Substitutions in a minibinder against a dinitrogenase iron-molybdenum cofactor biosynthesis protein

The target is a dinitrogenase iron-molybdenum cofactor biosynthesis protein from Desulfovibrionales, or possibly one domain of it: MKVAIPTVGTRVDEHFGHARTFTIFALNDANEVIEEETFFPPSGCGCKSTVGVTMQAKGVSIMLAGNIGQGAINKMAEHGITVIRGCEGEIRDVLTRWTNGEIKDQNILCNHEGCTH

The starting minibinder has 82 residues: SNMSLLQKLYFYYDIFYPRIKAAKDLSKKEKDSFFNFLDDPMEDAEEKPKETKKLFKKQLKKSKNKEQKKMLKIFIKLIENA

Backbone model:
Amino acid sequence: MKVAIPTVGTRVDEHFGHARTFTIFALNDANEVIEEETFFPPSGCGCKSTVGVTMQAKGVSIMLAGNIGQGAINKMAEHGITVIRGCEGEIRDVLTRWTNGEIKDQNILCNHEGCTH
Amino acid sequence: SNMSLLQKLYFYYDIFYPRIKAAKDLSKKEKDSFFNFLDDPMEDAEEKPKETKKLFKKQLKKSKNKEQKKMLKIFIKLIENA
Repeated sequence: MKVAIPTVGTRVDEHFGHARTFTIFALNDANEVIEEETFFPPSGCGCKSTVGVTMQAKGVSIMLAGNIGQGAINKMAEHGITVIRGCEGEIRDVLTRWTNGEIKDQNILCNHEGCTH
Repeated sequence: SNMSLLQKLYFYYDIFYPRIKAAKDLSKKEKDSFFNFLDDPMEDAEEKPKETKKLFKKQLKKSKNKEQKKMLKIFIKLIENA
């Protein structure tokens, strides 16, 4: 499973549209980080289009983001990427909290009883 | 140089982002809403220049902050000259 985080330094980028760096974590079945990769979107390729296509090609299925517009969330979903917004702080802490089920958001993970299977 | 419209838009976005983020006449919610607004029209500008220009003009009319206005005026001009 691969998780991407828009990143500034070691922290979650506050605004997706401004993001110049993404950190991609590969997790094993025990939710342990087995690989870490940095992706730098090319200037002028359009953050949303390039990020979606590239992340899908890299096998990313989850994005832990700060502020992000609904149009960008929908675009990521078209590429099989579920976005969890409202994340902030150190990317490793955010990742750990998410793997422990401790992060809530207004998208898919915004409540534990609203999803039907 | 041979910068595309999209490259020019993101060049100015990078200049104005810290200025708008630091603005004292905007709340955090207003800043976040504005940056979230930009996510789609920035990407659509080359494919849908007339529609994107309309969106930026509409946003310019509602904008009170000096740096937001400056950036949006530049974006509109870049689209017009493309």

The site has three main parts. Target residues Glu14 to Arg20 offer two histidines, His15 and His18, between charged side chains. A loop around Cys45 to Ser49 and a stretch from Asn67 to Lys75 both contain glycines, which leave backbone accessible. The binder faces the site with its first two helices.

All structures and binding effects here are computed, not measured. Each design is made from, and compared with, the best one so far, called the parent.

1. On the matter of leucine in place of Asp39, predicted binding is about the same. In the binder's second helix, the aspartate hydrogen-bonds to the backbone of target Gly69, rests against Gly69 and Ala72, and bonds to Lys48 through its own backbone. Leucine instead lies against target Phe16 and Gly17, while binder Tyr10 gains a hydrogen bond to the backbone of target Cys47. The gains plausibly offset the losses, and the parent stays.

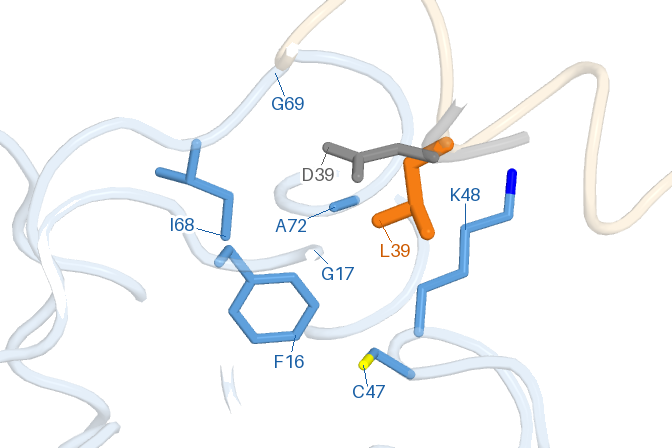
Leucine in place of Asp39, with the old side chain gray, the new one orange, and target residues, including Phe16, Gly17 and Gly69, blue. The close-ups each come from a single predicted structure, whose polar contacts are dashed; the text follows the consensus of the predictions, so the two can differ.

2. Threonine in place of Tyr13 compromises predicted affinity. The tyrosine, on the first helix, covers target Gly17 and His18, whereas threonine only grazes His18. New contacts from binder Tyr10 to target Gly46 and binder Asp14 to target His18 apparently cannot make up for the missing ring. Tyr13 stays.

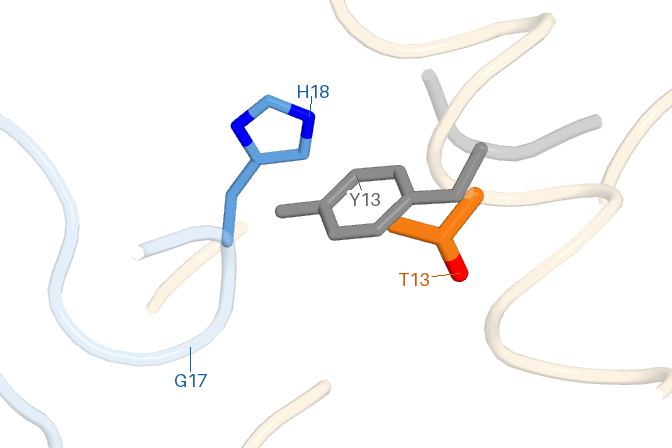
Threonine in place of Tyr13, beside target Gly17 and His18.

3. Per the model, tryptophan in place of Asp39 severely impairs recognition of the target. No reliable bound arrangement emerges, so there are no new contacts to inspect. Since leucine is tolerated, losing the aspartate's hydrogen bonds is unlikely to be the whole story. The indole may be too bulky for the space beside target Gly69.

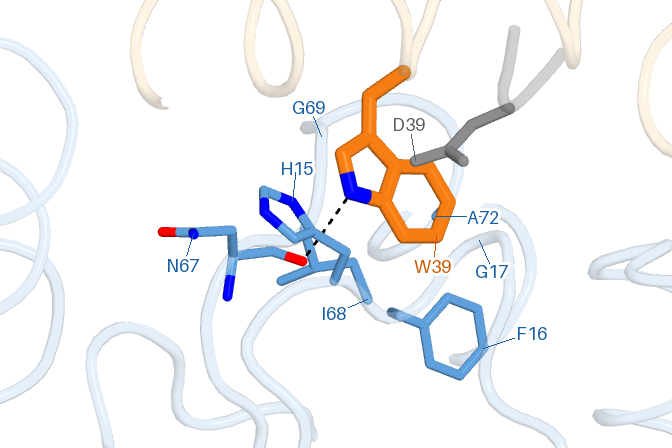
Tryptophan in place of Asp39, with target Phe16, Gly17, Gly69 and Ala72.

4. So here's the deal with serine in place of Tyr13: it is predicted to bind worse. Serine hydrogen-bonds to target His18 but gives up the ring's packing against Gly17 and His18. Together with the threonine result, this suggests that covering the patch is worth more than a small polar contact.

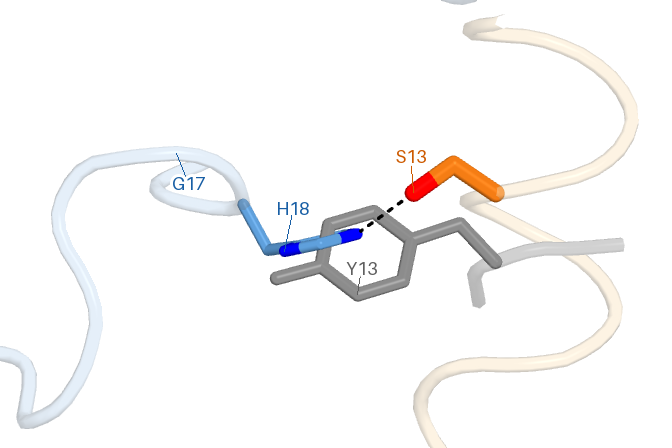
Serine in place of Tyr13, beside target Gly17 and His18.

5. Looking at proline in place of Leu6, the computed verdict is neutral. Leucine touches target Gly46, while proline only brushes Gly44. Binder Tyr10 picks up the Gly46 contact, and binder Glu43 adds hydrogen bonds to target Ser49. Proline usually disrupts helices, but may cost little this near the start of the first one. The parent keeps leucine.

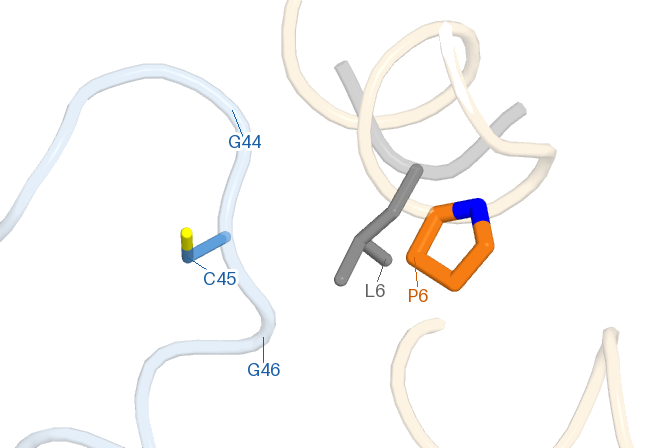
Proline in place of Leu6, near target Gly44, Cys45 and Gly46.

6. Relative to the parent, leucine in place of Tyr17, threonine in place of Phe35 and tyrosine in place of Asp39 are together predicted to strongly disfavor complex formation. The design cannot be placed with confidence. It removes two rings that lie against target His15 and puts a large one beside target Gly69. Any of these could hurt, and this design cannot separate them.

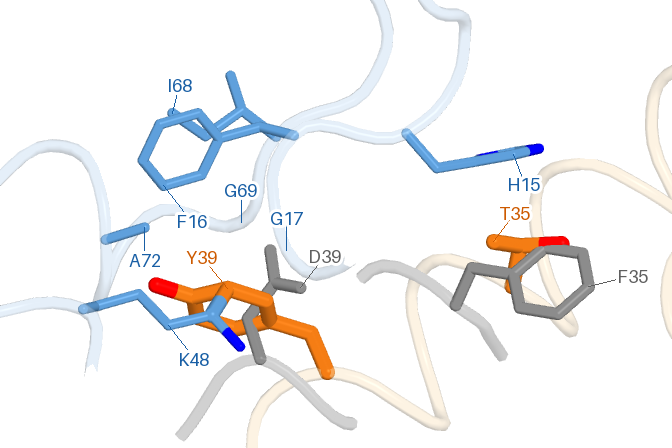
Tyrosine in place of Asp39 and threonine in place of Phe35, with target His15, Phe16 and Gly69.

7. With serine in place of Tyr17, predicted binding suffers badly. This first-helix tyrosine hydrogen-bonds to target His15 and nestles against both His15 and His18. With serine, no dependable complex is found. Serine keeps a hydroxyl, so the likely missing ingredients are the ring's reach and flat surface.

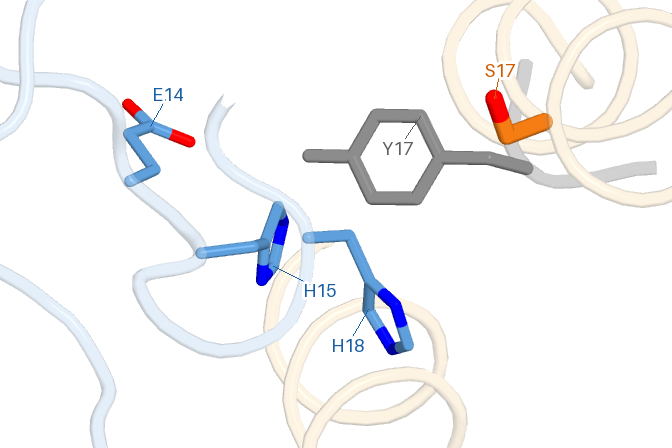
Serine in place of Tyr17, with target Glu14, His15 and His18.

8. Alanine in place of Phe35 sharply reduces modelled affinity. The phenylalanine reaches from the second helix to target His15, and without it the binder's position becomes uncertain. A methyl group presumably cannot replace a ring against that histidine, though Phe35 may also support the binder's own fold.

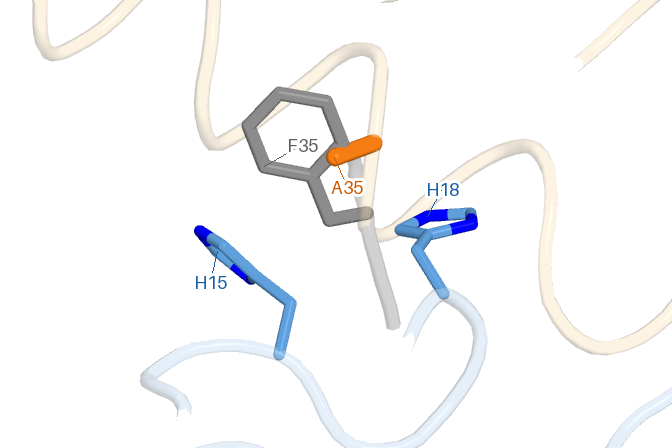
Alanine in place of Phe35, with target His15 and His18.

9. Per the model, tyrosine in place of Asp14 enhances recognition of the target. The aspartate, on the first helix, forms a salt bridge with target Arg20. Tyrosine instead lies against Arg20 and His18 and hydrogen-bonds to the His18 backbone. Aromatic rings pair well with flat guanidinium and imidazole groups, which may outweigh the lost charge pair. This design becomes the parent.

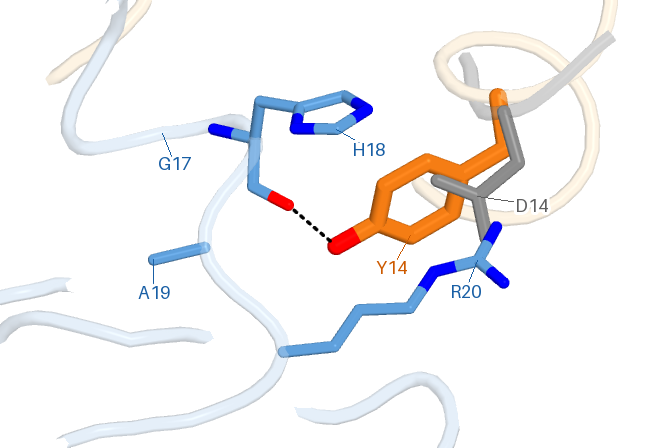
Tyrosine in place of Asp14, beside target His18 and Arg20.

10. Here's the deal with glutamate in place of Gln7, tyrosine in place of Phe35 and aspartate in place of Asn36: the design is expected to bind far worse. In the parent, Gln7 hardly reaches target Ser43, and Phe35 meets target His15. Binder Asn36 fits along target Asn67 to Gly69, hydrogen-bonding to the Ile68 backbone. No trustworthy arrangement emerges for the new design. Losing the amide donor or crowding His15 with a hydroxyl could explain this, but no substitution is tested alone.

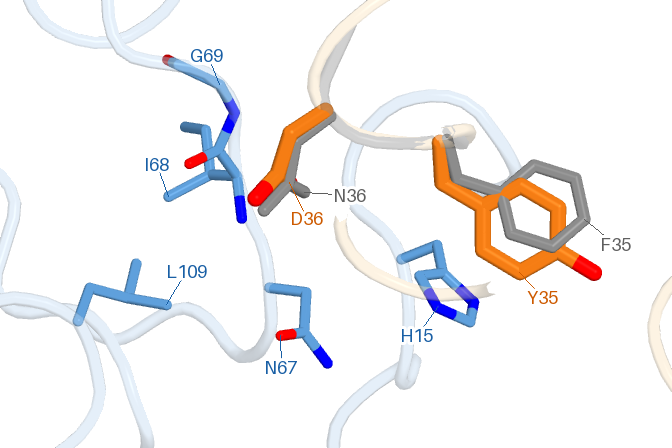
Aspartate in place of Asn36 and tyrosine in place of Phe35, laid onto the parent's pose near target His15 and Asn67 to Gly69.

11. Looking at isoleucine in place of Leu6, the predicted verdict is favorable. In the current parent, leucine has no consistent target contact. Isoleucine meets target Cys47, as binder Tyr10 now does too, and binder Tyr14 reaches target Gly46. The different branching seems to help the first helix settle against this loop. Ile6 is carried forward with Tyr14.

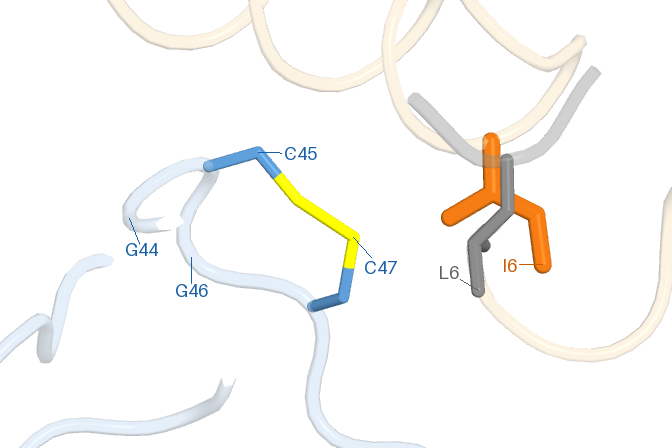
Isoleucine in place of Leu6, beside target Gly44 to Cys47.

12. Relative to the parent, lysine in place of Tyr10 is computed to strongly disfavor complex formation. The tyrosine spreads over target Cys45, Gly46 and Cys47. With lysine, the binder sits differently, and the new side chain only skims target Thr82. A flexible, charged chain is probably a poor replacement for a flat face against this loop.

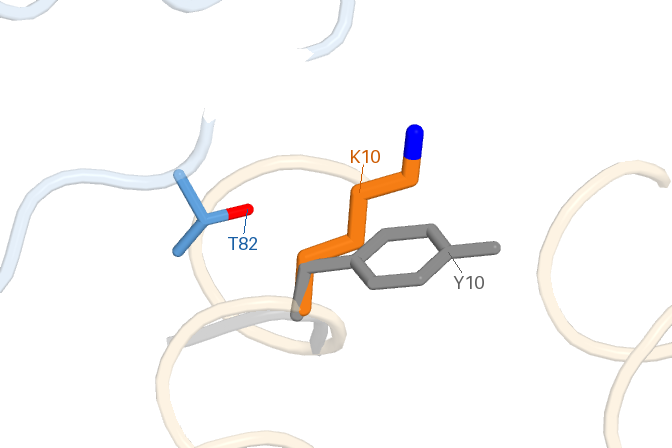
Lysine in place of Tyr10 near target Thr82, with the parent laid onto this design's pose.

13. On the matter of aspartate in place of Tyr14, modelled binding suffers. The reversion restores the salt bridge with target Arg20 but loses the ring's contacts with His18 and Gly46. Binder Ile6 also lets go of target Cys47, and binder Tyr10 of Gly46 and Cys47. This agrees with design 9 and suggests that the tyrosine helps seat its neighbors.

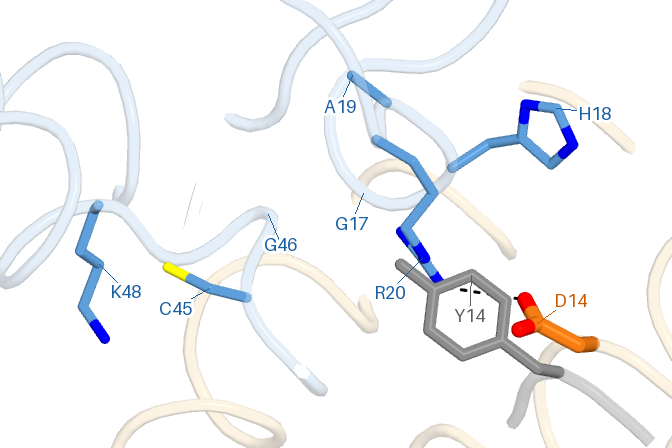
Aspartate in place of Tyr14, with target His18, Arg20 and Gly46.

14. Valine in place of Asp39 greatly compromises predicted affinity. In this parent, the aspartate hydrogen-bonds to the backbones of target Gly17 and Gly69. Valine's side chain cannot do that, and the design finds no convincing placement. Leucine's tolerance in the starting design hints that shape matters too: valine is shorter, beta-branched and less comfortable in a helix.

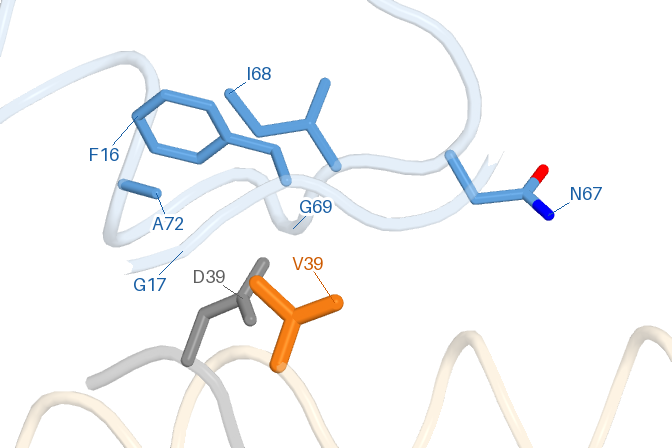
Valine in place of Asp39, with target Phe16, Gly17 and Gly69.

15. Per the model, tryptophan in place of Tyr10, aspartate in place of Tyr14 and aspartate in place of Glu43 together enhance recognition. Trp10 keeps target Gly46 and Cys47 and trades Cys45 for Gly17, spanning two parts of the site. Binder Asp14 pairs with target Arg20 again. On the second helix, Asp43 retains the glutamate's hydrogen bonds to the backbones of target Lys48 and Ser49 and adds contact with Cys47. Binder Asp39 also gains target Phe16. Because Asp14 alone is unfavorable in design 13, the benefit presumably comes from Trp10, Asp43 or the combination. All three pass into the new parent.

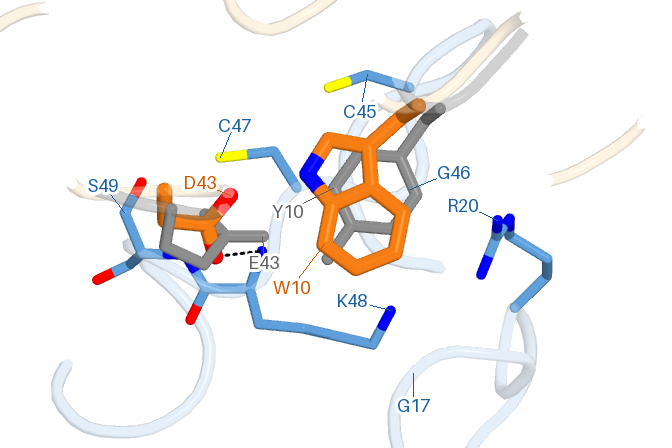
Tryptophan in place of Tyr10 and aspartate in place of Glu43, with target Gly17 and Cys45 to Ser49.

16. So here's the deal with glutamine in place of Tyr13: predicted binding is far worse. The tyrosine now hydrogen-bonds to the backbone of target His18 as well as covering Gly17 and His18. Glutamine leaves the bound arrangement unresolved. As with threonine and serine, hydrogen-bonding ability appears to be no substitute for the ring.

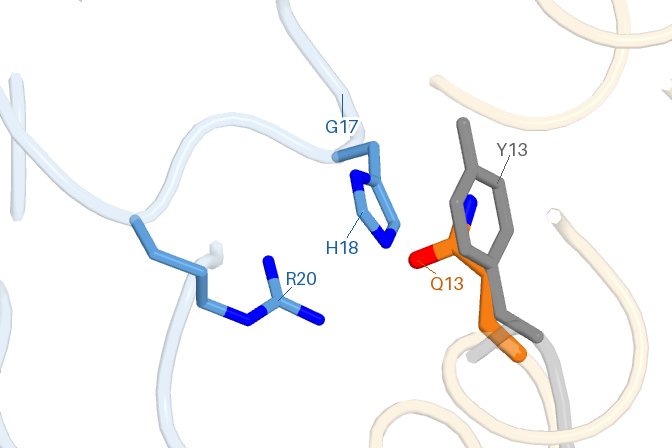
Glutamine in place of Tyr13, with target Gly17, His18 and Arg20.

17. Looking at tryptophan in place of Asp14, the computed verdict is strongly unfavorable. The salt bridge with target Arg20 is removed, and no reliable complex shows what replaces it. Tyrosine does well here earlier, so lost charge alone is an unlikely explanation. The larger indole may not fit, especially with binder Trp10 one helical turn away.

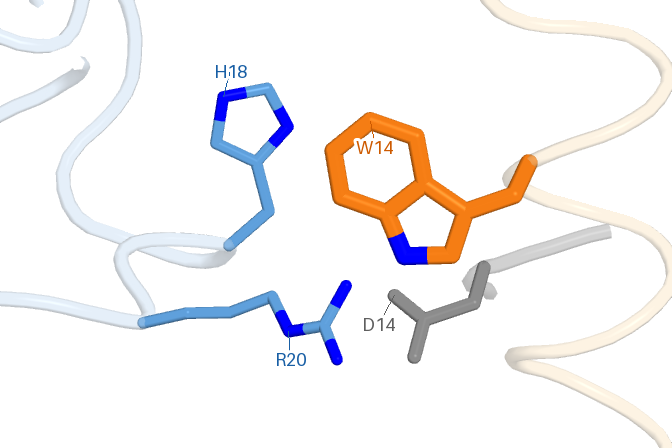
Tryptophan in place of Asp14, with target His18 and Arg20.

The best overall is design 15, with isoleucine in place of Leu6, tryptophan in place of Tyr10 and aspartate in place of Glu43. Its interface is confidently modelled, and it is predicted to bind far better than the start.

Its sequence is: SNMSLIQKLWFYYDIFYPRIKAAKDLSKKEKDSFFNFLDDPMDDAEEKPKETKKLFKKQLKKSKNKEQKKMLKIFIKLIENA

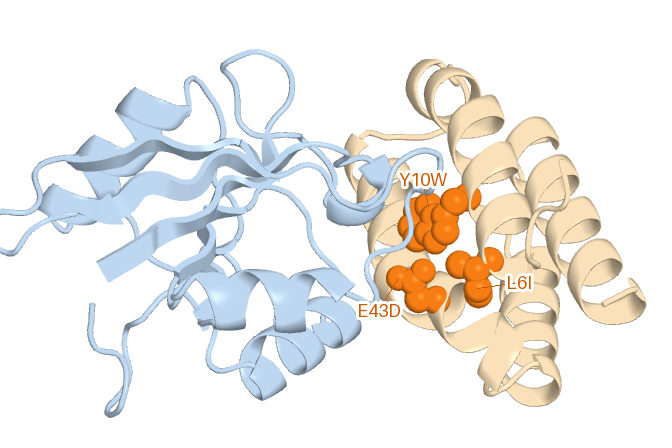
The whole final complex, with the target pale blue, the binder pale orange and the side chains that differ from the start as orange spheres.

The predictions favor aromatic rings around the target's histidines: binder Tyr13 over Gly17 and His18, Tyr17 against His15 and His18, and Phe35 against His15. At the target's cysteine-containing loop, they favor isoleucine at binder position 6 and a broad ring at 10. Position 14 can meet target Arg20 with aspartate or tyrosine. Tyrosine is preferred alongside Tyr10 and is untested alongside Trp10.

Exposed target backbone is met by short polar side chains in the best design: binder Asn36 at Ile68, Asp39 at Gly17 and Gly69, and Asp43 at Lys48 and Ser49. Modelled salt bridges also join binder Lys21 and Lys28 to target Glu14, and binder Asp44 to target Lys75, though no substitution tests their value.

The predictions argue against trading the rings at binder positions 13, 17 and 35 for small or polar nonaromatic side chains. They also disfavor lysine at 10, tryptophan at 14 beside Trp10, and tryptophan or valine at 39, where leucine is tolerated without gain.